The target is a DUF1844 domain-containing protein from an unclassified Candidatus Omnitrophota bacterium, possibly a single domain of it: MEEEKKDFVPPKPDFSFFVTTLSLQASIALGQIANPATNKTEEDIVQAKFLIDTLGMLAEKTKGNLNIDESKLLENLLFDLRSVYLSKSKLPLDKKEKND

The starting design is a 93-residue minibinder: NEEEEREELIEFYREFLEALEEVPPGDLEDVLQKKAEKAAEYGPALKSARIIIRLFLRLLSSRPDDEDRGEFIKWYFKQIFSQWLSNAEREEQ

Backbone model:
């Protein structure tokens, strides 16, 4: 029996995994998912907006450099998160500077 | 009723973690799909589990043969669900 069982060496991270974990954090901040540390759902709308805006910034910074799988994933994550954010917020996310 | 829901959560988390330990990398997508469907049968009690499983299932489905991604997803699920299980078991305390 090897003693190294307790030492997990994580694989090389990739962009899709990274944005998925940010989306998870946003979902926790939106109260969609229970916080693993407390087992309770909580809303921190300010943090949720920051995380969603961060994903939007990543989408803009990576435009033209993502493969089709990465691009589709990030687009879907943002759409879902923004939809939940709007339902929980009095103010829409600022989208005046973009296309529709 | 809360006690029954908590026991359902605990059982689901335990079974999910056990399945993750035994799944071959090529089978992870099928296992996650089945677990998401089972979580949906419990309605609101397993909403968080259902959402997380579907989130990472979307990630996995884009490259189901990627062993590194599959291992990363299993590791990440183990962190989250072990935390939930541990806290659920202690809250009755």
């Amino acid at each position: 029996m090897e003693e190294e069982k307790k030492d997990f060496v994580p694989p090389k991270p990739d962009f899709s995994f990274f944005v998925t974990t940010l989306s998870l954090q946003a979902s926790i901040a939106l109260g969609q998912i229970a916080n693993p540390a407390t087992n309770k759902t909580e809303e921190d709308i300010v943090q949720a907006k920051f995380l969603i805006d961060t994903l939007g910034m990543l989408a803009e910074k990576t435009k033209g450099n993502l493969n089709i799988d990465e691009s589709k994933l990030l687009e879907n994550l943002l759409f879902d998160l923004r939809s939940v954010y709007l339902s929980k917020s009095k103010l829409p996310l600022d989208k005046k500077e973009k296309n529709d | 009723n809360e006690e029954e829901e908590r026991e359902e959560l605990i059982e689901f988390y335990r079974e999910f973690l056990e399945a993750l330990e035994e799944v071959p990398p090529g089978d992870l997508e099928d296992v996650l799909q089945k677990k998401a469907e089972k979580a949906a049968e419990y309605g609101p009690a397993l909403k968080s589990a259902r959402i997380i499983i579907r989130l990472f299932l979307r990630l996995l489905s884009s490259r189901p043969d990627d062993e590194d991604r599959g291992e990363f997803i299993k590791w990440y699920f183990k962190q989250i669900f072990s935390q939930w299980l541990s806290n659920a078991e202690r809250e009755e305390q």

The site combines helices and loops. One helical stretch of the target offers the largely nonpolar Phe17, Thr20, Thr21 and Leu24, and another offers Asp69, Leu73, Asn76 and Asp80. The loops run from Phe8 to Asp14 and from Gln32 to Lys40. The starting binder meets this surface mainly with its third and fourth helices. Every structure and outcome here comes from computation, with no laboratory measurement behind it.

## Position 68

What happens when the binder's Asp68, in helix 4, changes to Ile? By the model, the variant is less likely to bind than the starting design. Asp68 rests against the target's Pro11, and a hydrophobic side chain might seem a natural partner for proline. However, the variant has no reliably placed complex, so contacts cannot explain the loss. The starting design stays.

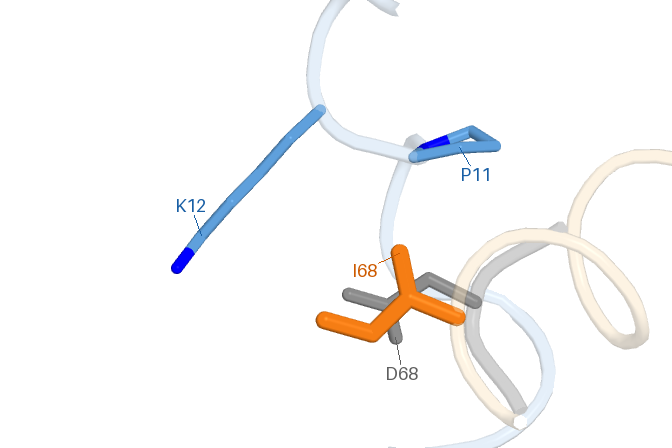
Asp68 to Ile beside the target's Pro11 and Lys12, with the old side chain in gray, the new one in orange and target residues in blue. These views use one predicted model apiece and draw its polar contacts as dashes; the description keeps to bonds found in a majority of the models.

## Positions 87 and 91

How do Asn87 to Tyr and Glu91 to Asp fare together in helix 4? Predicted binding becomes far less likely. Asn87 hydrogen-bonds to the target backbone at Pro36 and Ala37, while Glu91 only grazes the target's Thr38 and Asn39. A tyrosine ring may be too bulky for this loop, but the model cannot place the binder with confidence, and neither mutation can be singled out. Both are dropped.

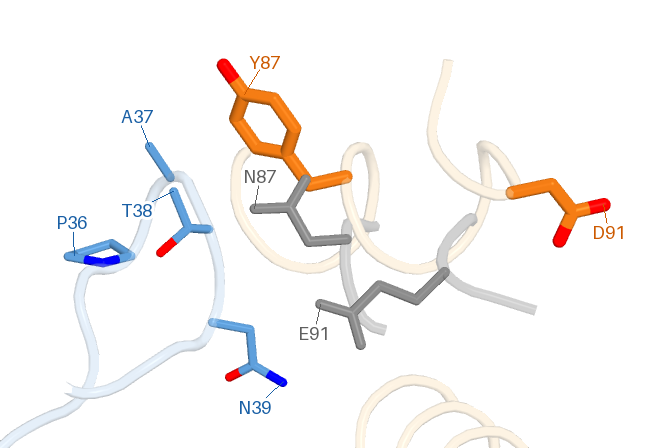
Asn87 to Tyr and Glu91 to Asp, with the target's Pro36, Ala37, Thr38 and Asn39.

## Positions 56 and 91

What if Phe56 to His, in helix 3, accompanies Glu91 to Asp? This variant is also much less likely to bind, by the model, and is set aside. Phe56 lies against the target's Phe17 and Thr20, where a smaller, more polar ring plausibly fits poorly. Again no dependable complex emerges, and because Glu91 to Asp appears in both this variant and the previous one, it could contribute to both losses.

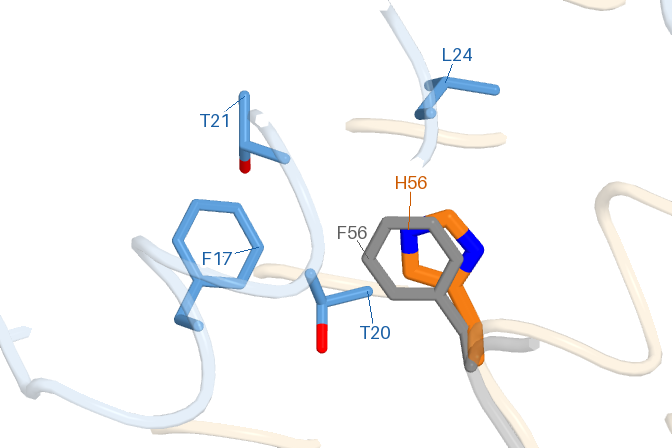
Phe56 to His, with the target's Phe17, Thr20, Thr21 and Leu24.

## Positions 72 and 84

What comes of Phe72 to Arg and Trp84 to Ser, both in helix 4? The model finds the pair more likely to bind, making it the best design so far. Arg72 keeps the phenylalanine's packing on the target's Pro11 and Phe17 and adds a hydrogen bond to the backbone of Lys12. Arginine can do both because it has a long hydrocarbon stem and a polar tip.

Ser84 gives up the tryptophan's contacts with the target's Ile33 and Ala34, keeps Pro36, and hydrogen-bonds to Asn39. The binder's Ile80 also reaches the target's Leu24. The new hydrogen bonds may explain the gain, though the credit cannot be divided.

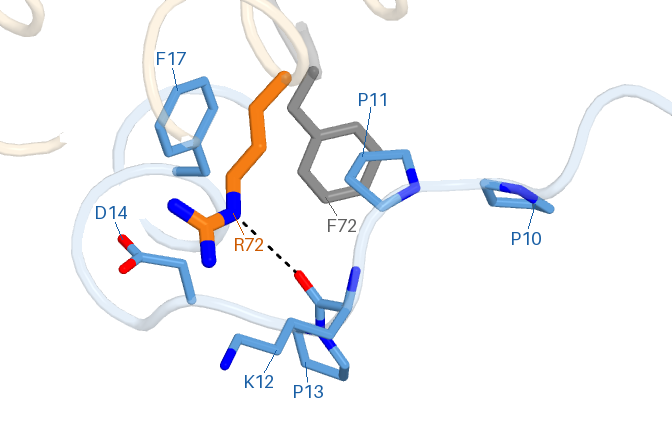
Phe72 to Arg, with the target's Pro11, Lys12, Asp14 and Phe17.

## Positions 48 and 75

What do Ser48 to Met, in helix 3, and Trp75 to Thr, in helix 4, achieve? They lower the modelled likelihood of binding and are not kept. Met48 touches the target's Ile33, Ala34 and Pro36 but loses the serine's hydrogen bond to the Ala34 backbone. Trp75 covers the target's Phe8, Pro10 and Pro11, whereas the short threonine holds on to none of them. Either loss could matter.

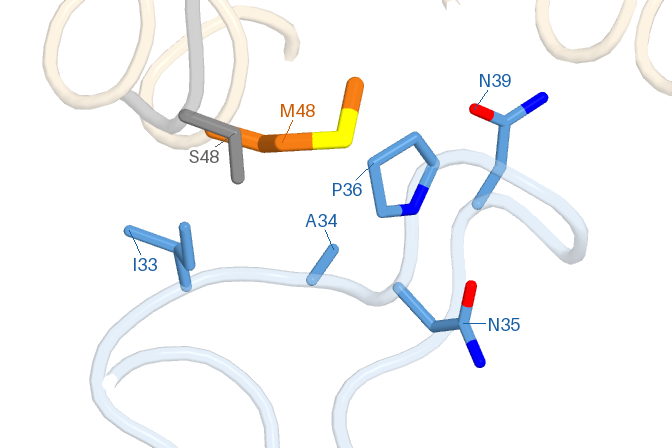
Ser48 to Met, with the target's Ile33, Ala34 and Pro36.

## Position 87

What is the effect of Asn87 to Ala on its own? The variant is far more likely to bind, by the model, and becomes the best design so far. Alanine gives up the hydrogen bonds to the target backbone at Pro36 and Ala37 and only brushes the loop. Elsewhere, the binder's Leu59 gains contact with the target's Leu73.

The contacts do not readily explain so large a gain. A small side chain may let the loop settle more comfortably, which would also fit the earlier tyrosine result, and alanine favors helices more than asparagine does.

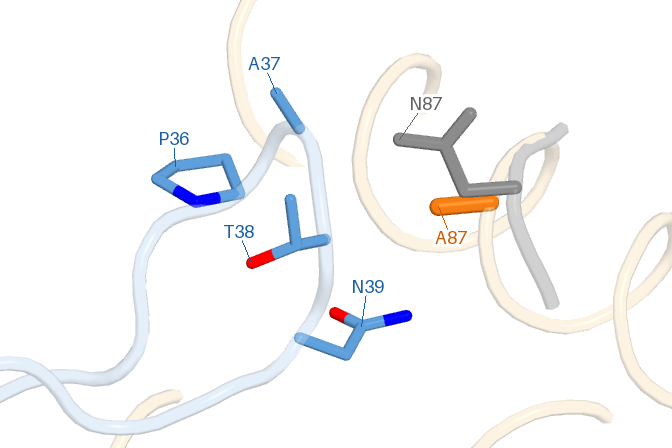
Asn87 to Ala, with the target's Pro36, Ala37, Thr38 and Asn39.

## Positions 72 and 84 again

How does the design respond to Arg72 to Asn with Ser84 to Ile? Binding is predicted to be less likely, so arginine and serine remain. The shorter Asn72 still meets the target's Pro11 and Phe17 but loses Asp14 and the hydrogen bond to the Lys12 backbone. Ile84 leans on the target's Pro36 without bonding to Asn39. This supports a role for the hydrogen bonds at these positions, without showing which matters more.

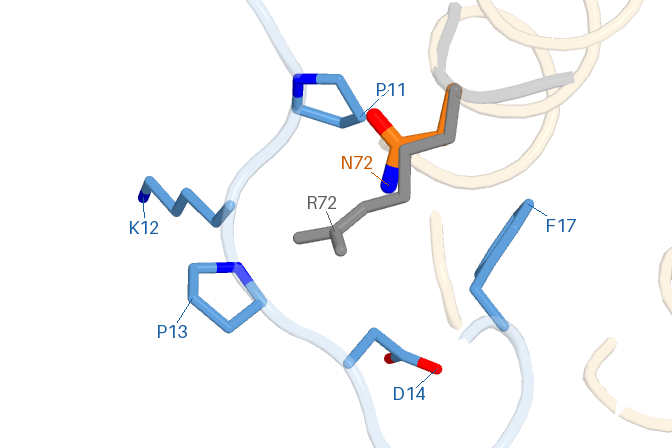
Arg72 to Asn, with the target's Pro11, Lys12, Asp14 and Phe17.

## Positions 80 and 83

What follows from Ile80 to Glu and Gln83 to Arg in helix 4? The predicted chance of binding falls sharply, and both are discarded. Ile80 packs against the target's Leu24 and Pro36, while Glu80 loses Leu24 and hardly reaches Pro36. Arg83 keeps the glutamine's contact with the target's Pro36 but loses Ala37. Placing a charge beside nonpolar residues is a plausible cost, although the mutations are not tested separately.

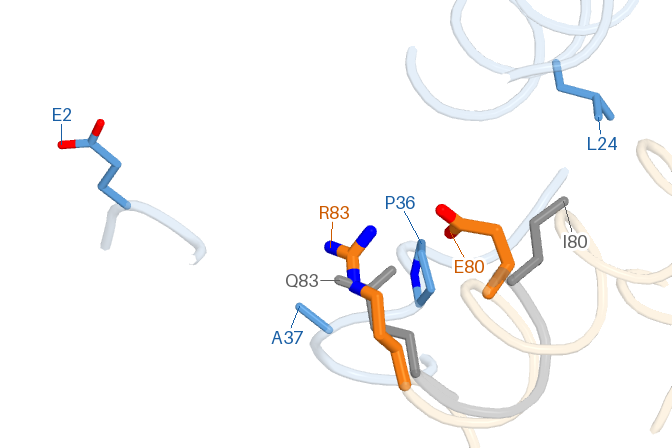
Gln83 to Arg and Ile80 to Glu, with the target's Leu24, Pro36 and Ala37.

## Position 35

What does Lys35 to Ile do in helix 2? It leaves the binder less likely to bind, by the model, so lysine stays. Neither side chain makes lasting contact with the target, yet a hydrogen bond from the binder's Ser84 to the target's Asn39 disappears. Any effect is presumably indirect, perhaps through the way the binder's helices sit together.

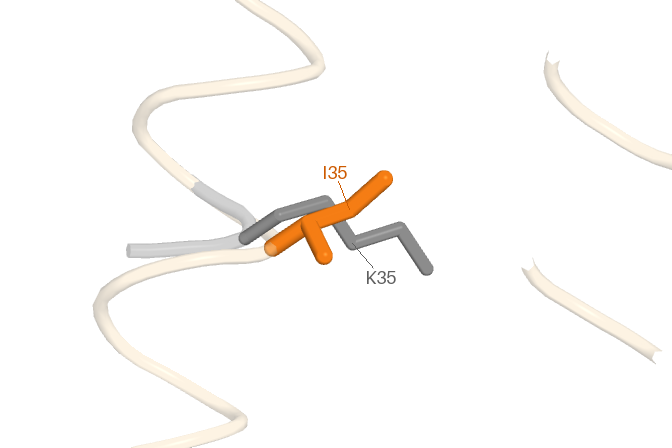
Lys35 to Ile, with no target residue near enough to be drawn.

## Positions 9 and 69

Where do Leu9 to Gln, in helix 1, and Arg69 to Met, in helix 4, lead? They give a variant more likely to bind, by the model, and it is now the best design so far. Position 9 stays marginal, shifting from a faint touch on the target's Asn39 to one on Ala34. Met69 packs on the target's Phe17 as arginine did, and an uncharged side chain may suit that ring better.

Elsewhere, the binder's Arg6, Ile51 and Phe56 gain contact with the target's Asn39, Gln32 and Thr21, respectively, while other contacts lapse, including the binder's Ile80 with the target's Pro36. The gain belongs to the pair.

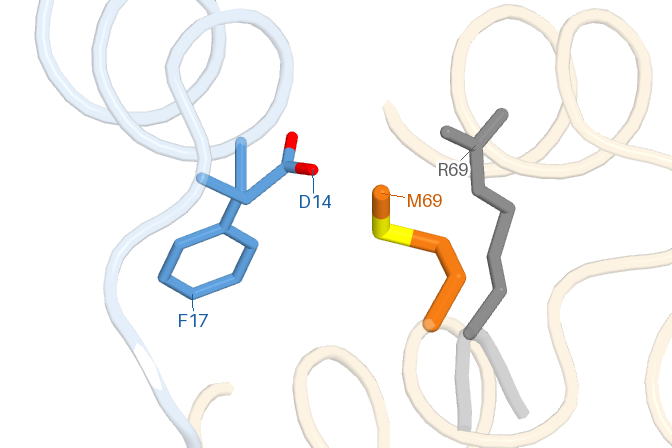
Arg69 to Met, with the target's Asp14 and Phe17.

## Positions 55 and 66

What results from Leu55 to Phe, in helix 3, with Asp66 to Gly in the following loop? The model rates binding as less likely, and neither is kept. Phe55 retains the leucine's contacts with the target's Thr20, Ser23 and Leu24 and adds Ser27 and Leu77. Gly66 removes a negative charge near the target's Asp14. Both changes look helpful, so the contacts leave the decline unexplained. The ring may crowd the interface, or glycine may loosen the loop.

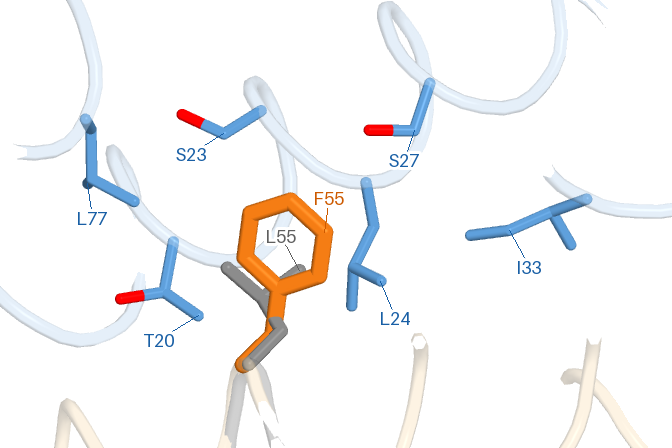
Leu55 to Phe, with the target's Thr20, Ser23, Leu24, Ser27 and Leu77.

## Position 58

How does Arg58 to Lys fare in helix 3? The variant is about as likely to bind as before, by the model, and arginine is retained. Lysine preserves the salt bridge with the target's Asp80 and the packing on Leu73, and adds a hydrogen bond to Asn76. A long, positively charged side chain of either kind appears to serve.

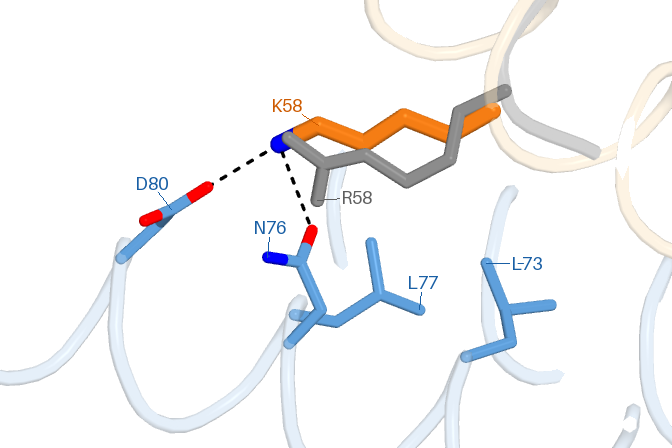
Arg58 to Lys, with the target's Leu73, Asn76 and Asp80.

## Positions 71 and 88

What about Glu71 to Met and Ala88 to Gly, both in helix 4? Together they make predicted binding less likely and are left behind. Met71 reaches the target's Pro11, where glutamate had no stable contact, and position 88 skims the target's Asn39 either way. The binder's Arg6 and Ile51 lose the target's Asn39 and Gln32. Glycine tends to destabilize helices, which could outweigh the added packing.

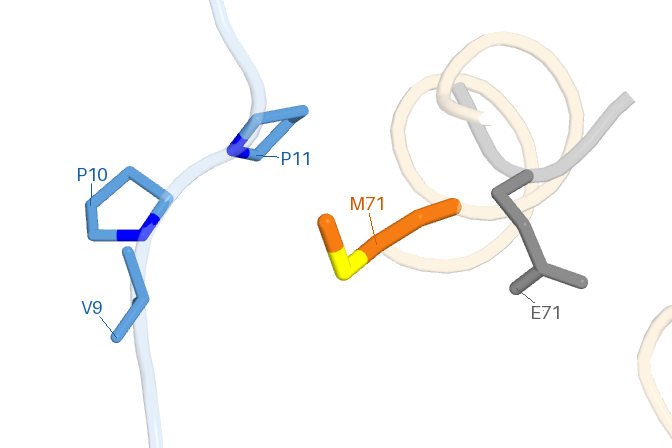
Glu71 to Met, with the target's Val9, Pro10 and Pro11.

## Positions 14 and 61

What happens with Arg14 to Lys, in helix 1, and Ser61 to Lys, in helix 3? By the model, this binder is less likely to bind, so the best design so far stands. Neither position holds a contact with the target before or after. Contacts shift along the target's loop from Gln32 to Asn39, with gains and losses that offer no clear explanation.

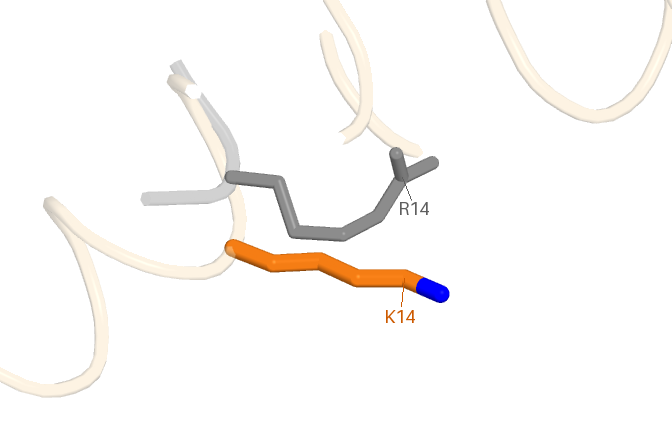
Arg14 to Lys, with no target residue within drawing range.

## Positions 52 and 59

How do Ile52 to Met and Leu59 to Phe affect helix 3? The modelled likelihood of binding drops steeply, and both are rejected. Met52 meets the target's Leu24 and Ile33 just as isoleucine does. Phe59 keeps the target's Ser16 and Phe17 but loses Thr20, and the binder's Met69 and Trp75 come away from the target's Phe17 and Phe8. The larger ring may disturb neighboring packing, though the methionine could share responsibility.

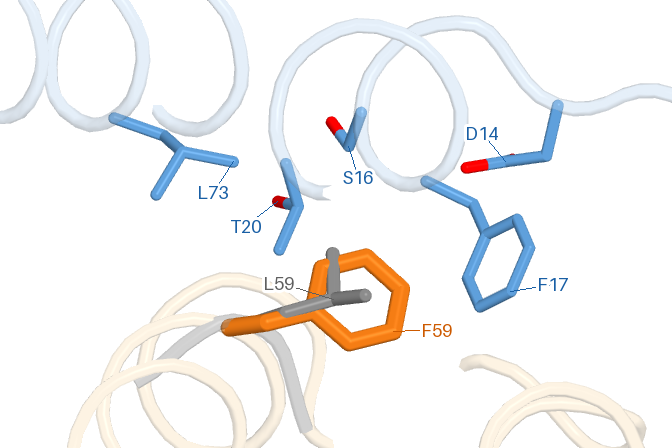
Leu59 to Phe, with the target's Ser16, Phe17 and Thr20.

## Position 76

What does Tyr76 to Phe change in helix 4? The variant is less likely to bind, by the model, so tyrosine stays. Both rings pack on the target's Phe17, Thr21 and Leu24, while the binder's Arg6, Ile51 and Arg58 lose packing elsewhere. The only chemical difference is the hydroxyl group, which seems to help, although no hydrogen bond to the target accounts for it.

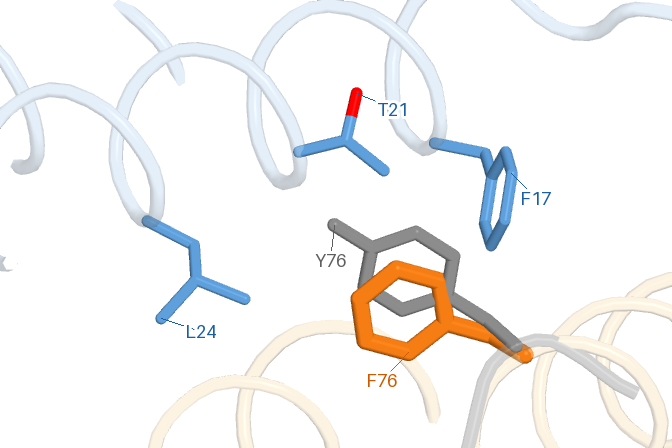
Tyr76 to Phe, with the target's Phe17, Thr21 and Leu24.

## What this target wants

The best design overall carries Leu9 to Gln, Arg69 to Met, Phe72 to Arg, Trp84 to Ser and Asn87 to Ala. Its interface is confidently predicted, and by the model it is far more likely to bind than the starting design.

Its sequence is: NEEEEREEQIEFYREFLEALEEVPPGDLEDVLQKKAEKAAEYGPALKSARIIIRLFLRLLSSRPDDEDMGERIKWYFKQIFSQSLSAAEREEQ

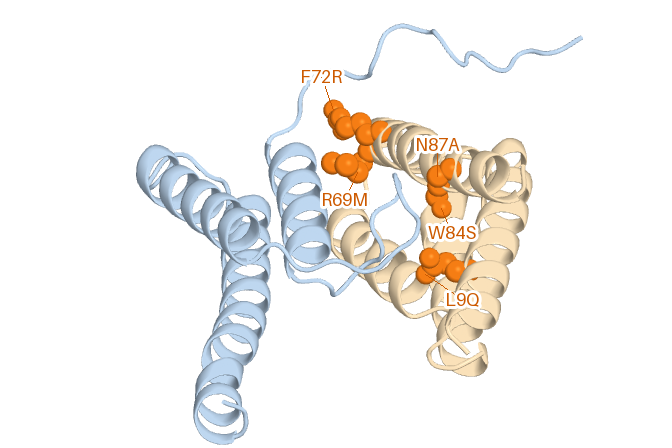
The final complex, with the target in pale blue, the binder in pale orange and side chains that differ from the start as orange spheres.

The predictions favor a largely nonpolar center. The binder's Ile52, Leu55, Phe56, Leu59, Met69 and Tyr76 together cover the target's Phe17, Thr20, Thr21 and Leu24. Nearby, the binder's Ile51 meets the target's Ile33, and the large ring of Trp75 covers the target's Phe8.

Around this center, the predictions favor well-placed polar groups. Arginine at binder position 72 reaches the target's Lys12 backbone, serines at 48 and 84 bond to the target's Ala34 backbone and Asn39, and arginine or lysine at 58 pairs with the target's Asp80. At 87, the clearest single result favors a small alanine.

The predictions discourage isoleucine at binder positions 35 and 68 and phenylalanine at 76. More tentatively, because these come from paired mutations, they argue against larger rings at 55, 59 and 87, histidine at 56, a short side chain at 75, a negative charge at 80 and glycine at 66 or 88.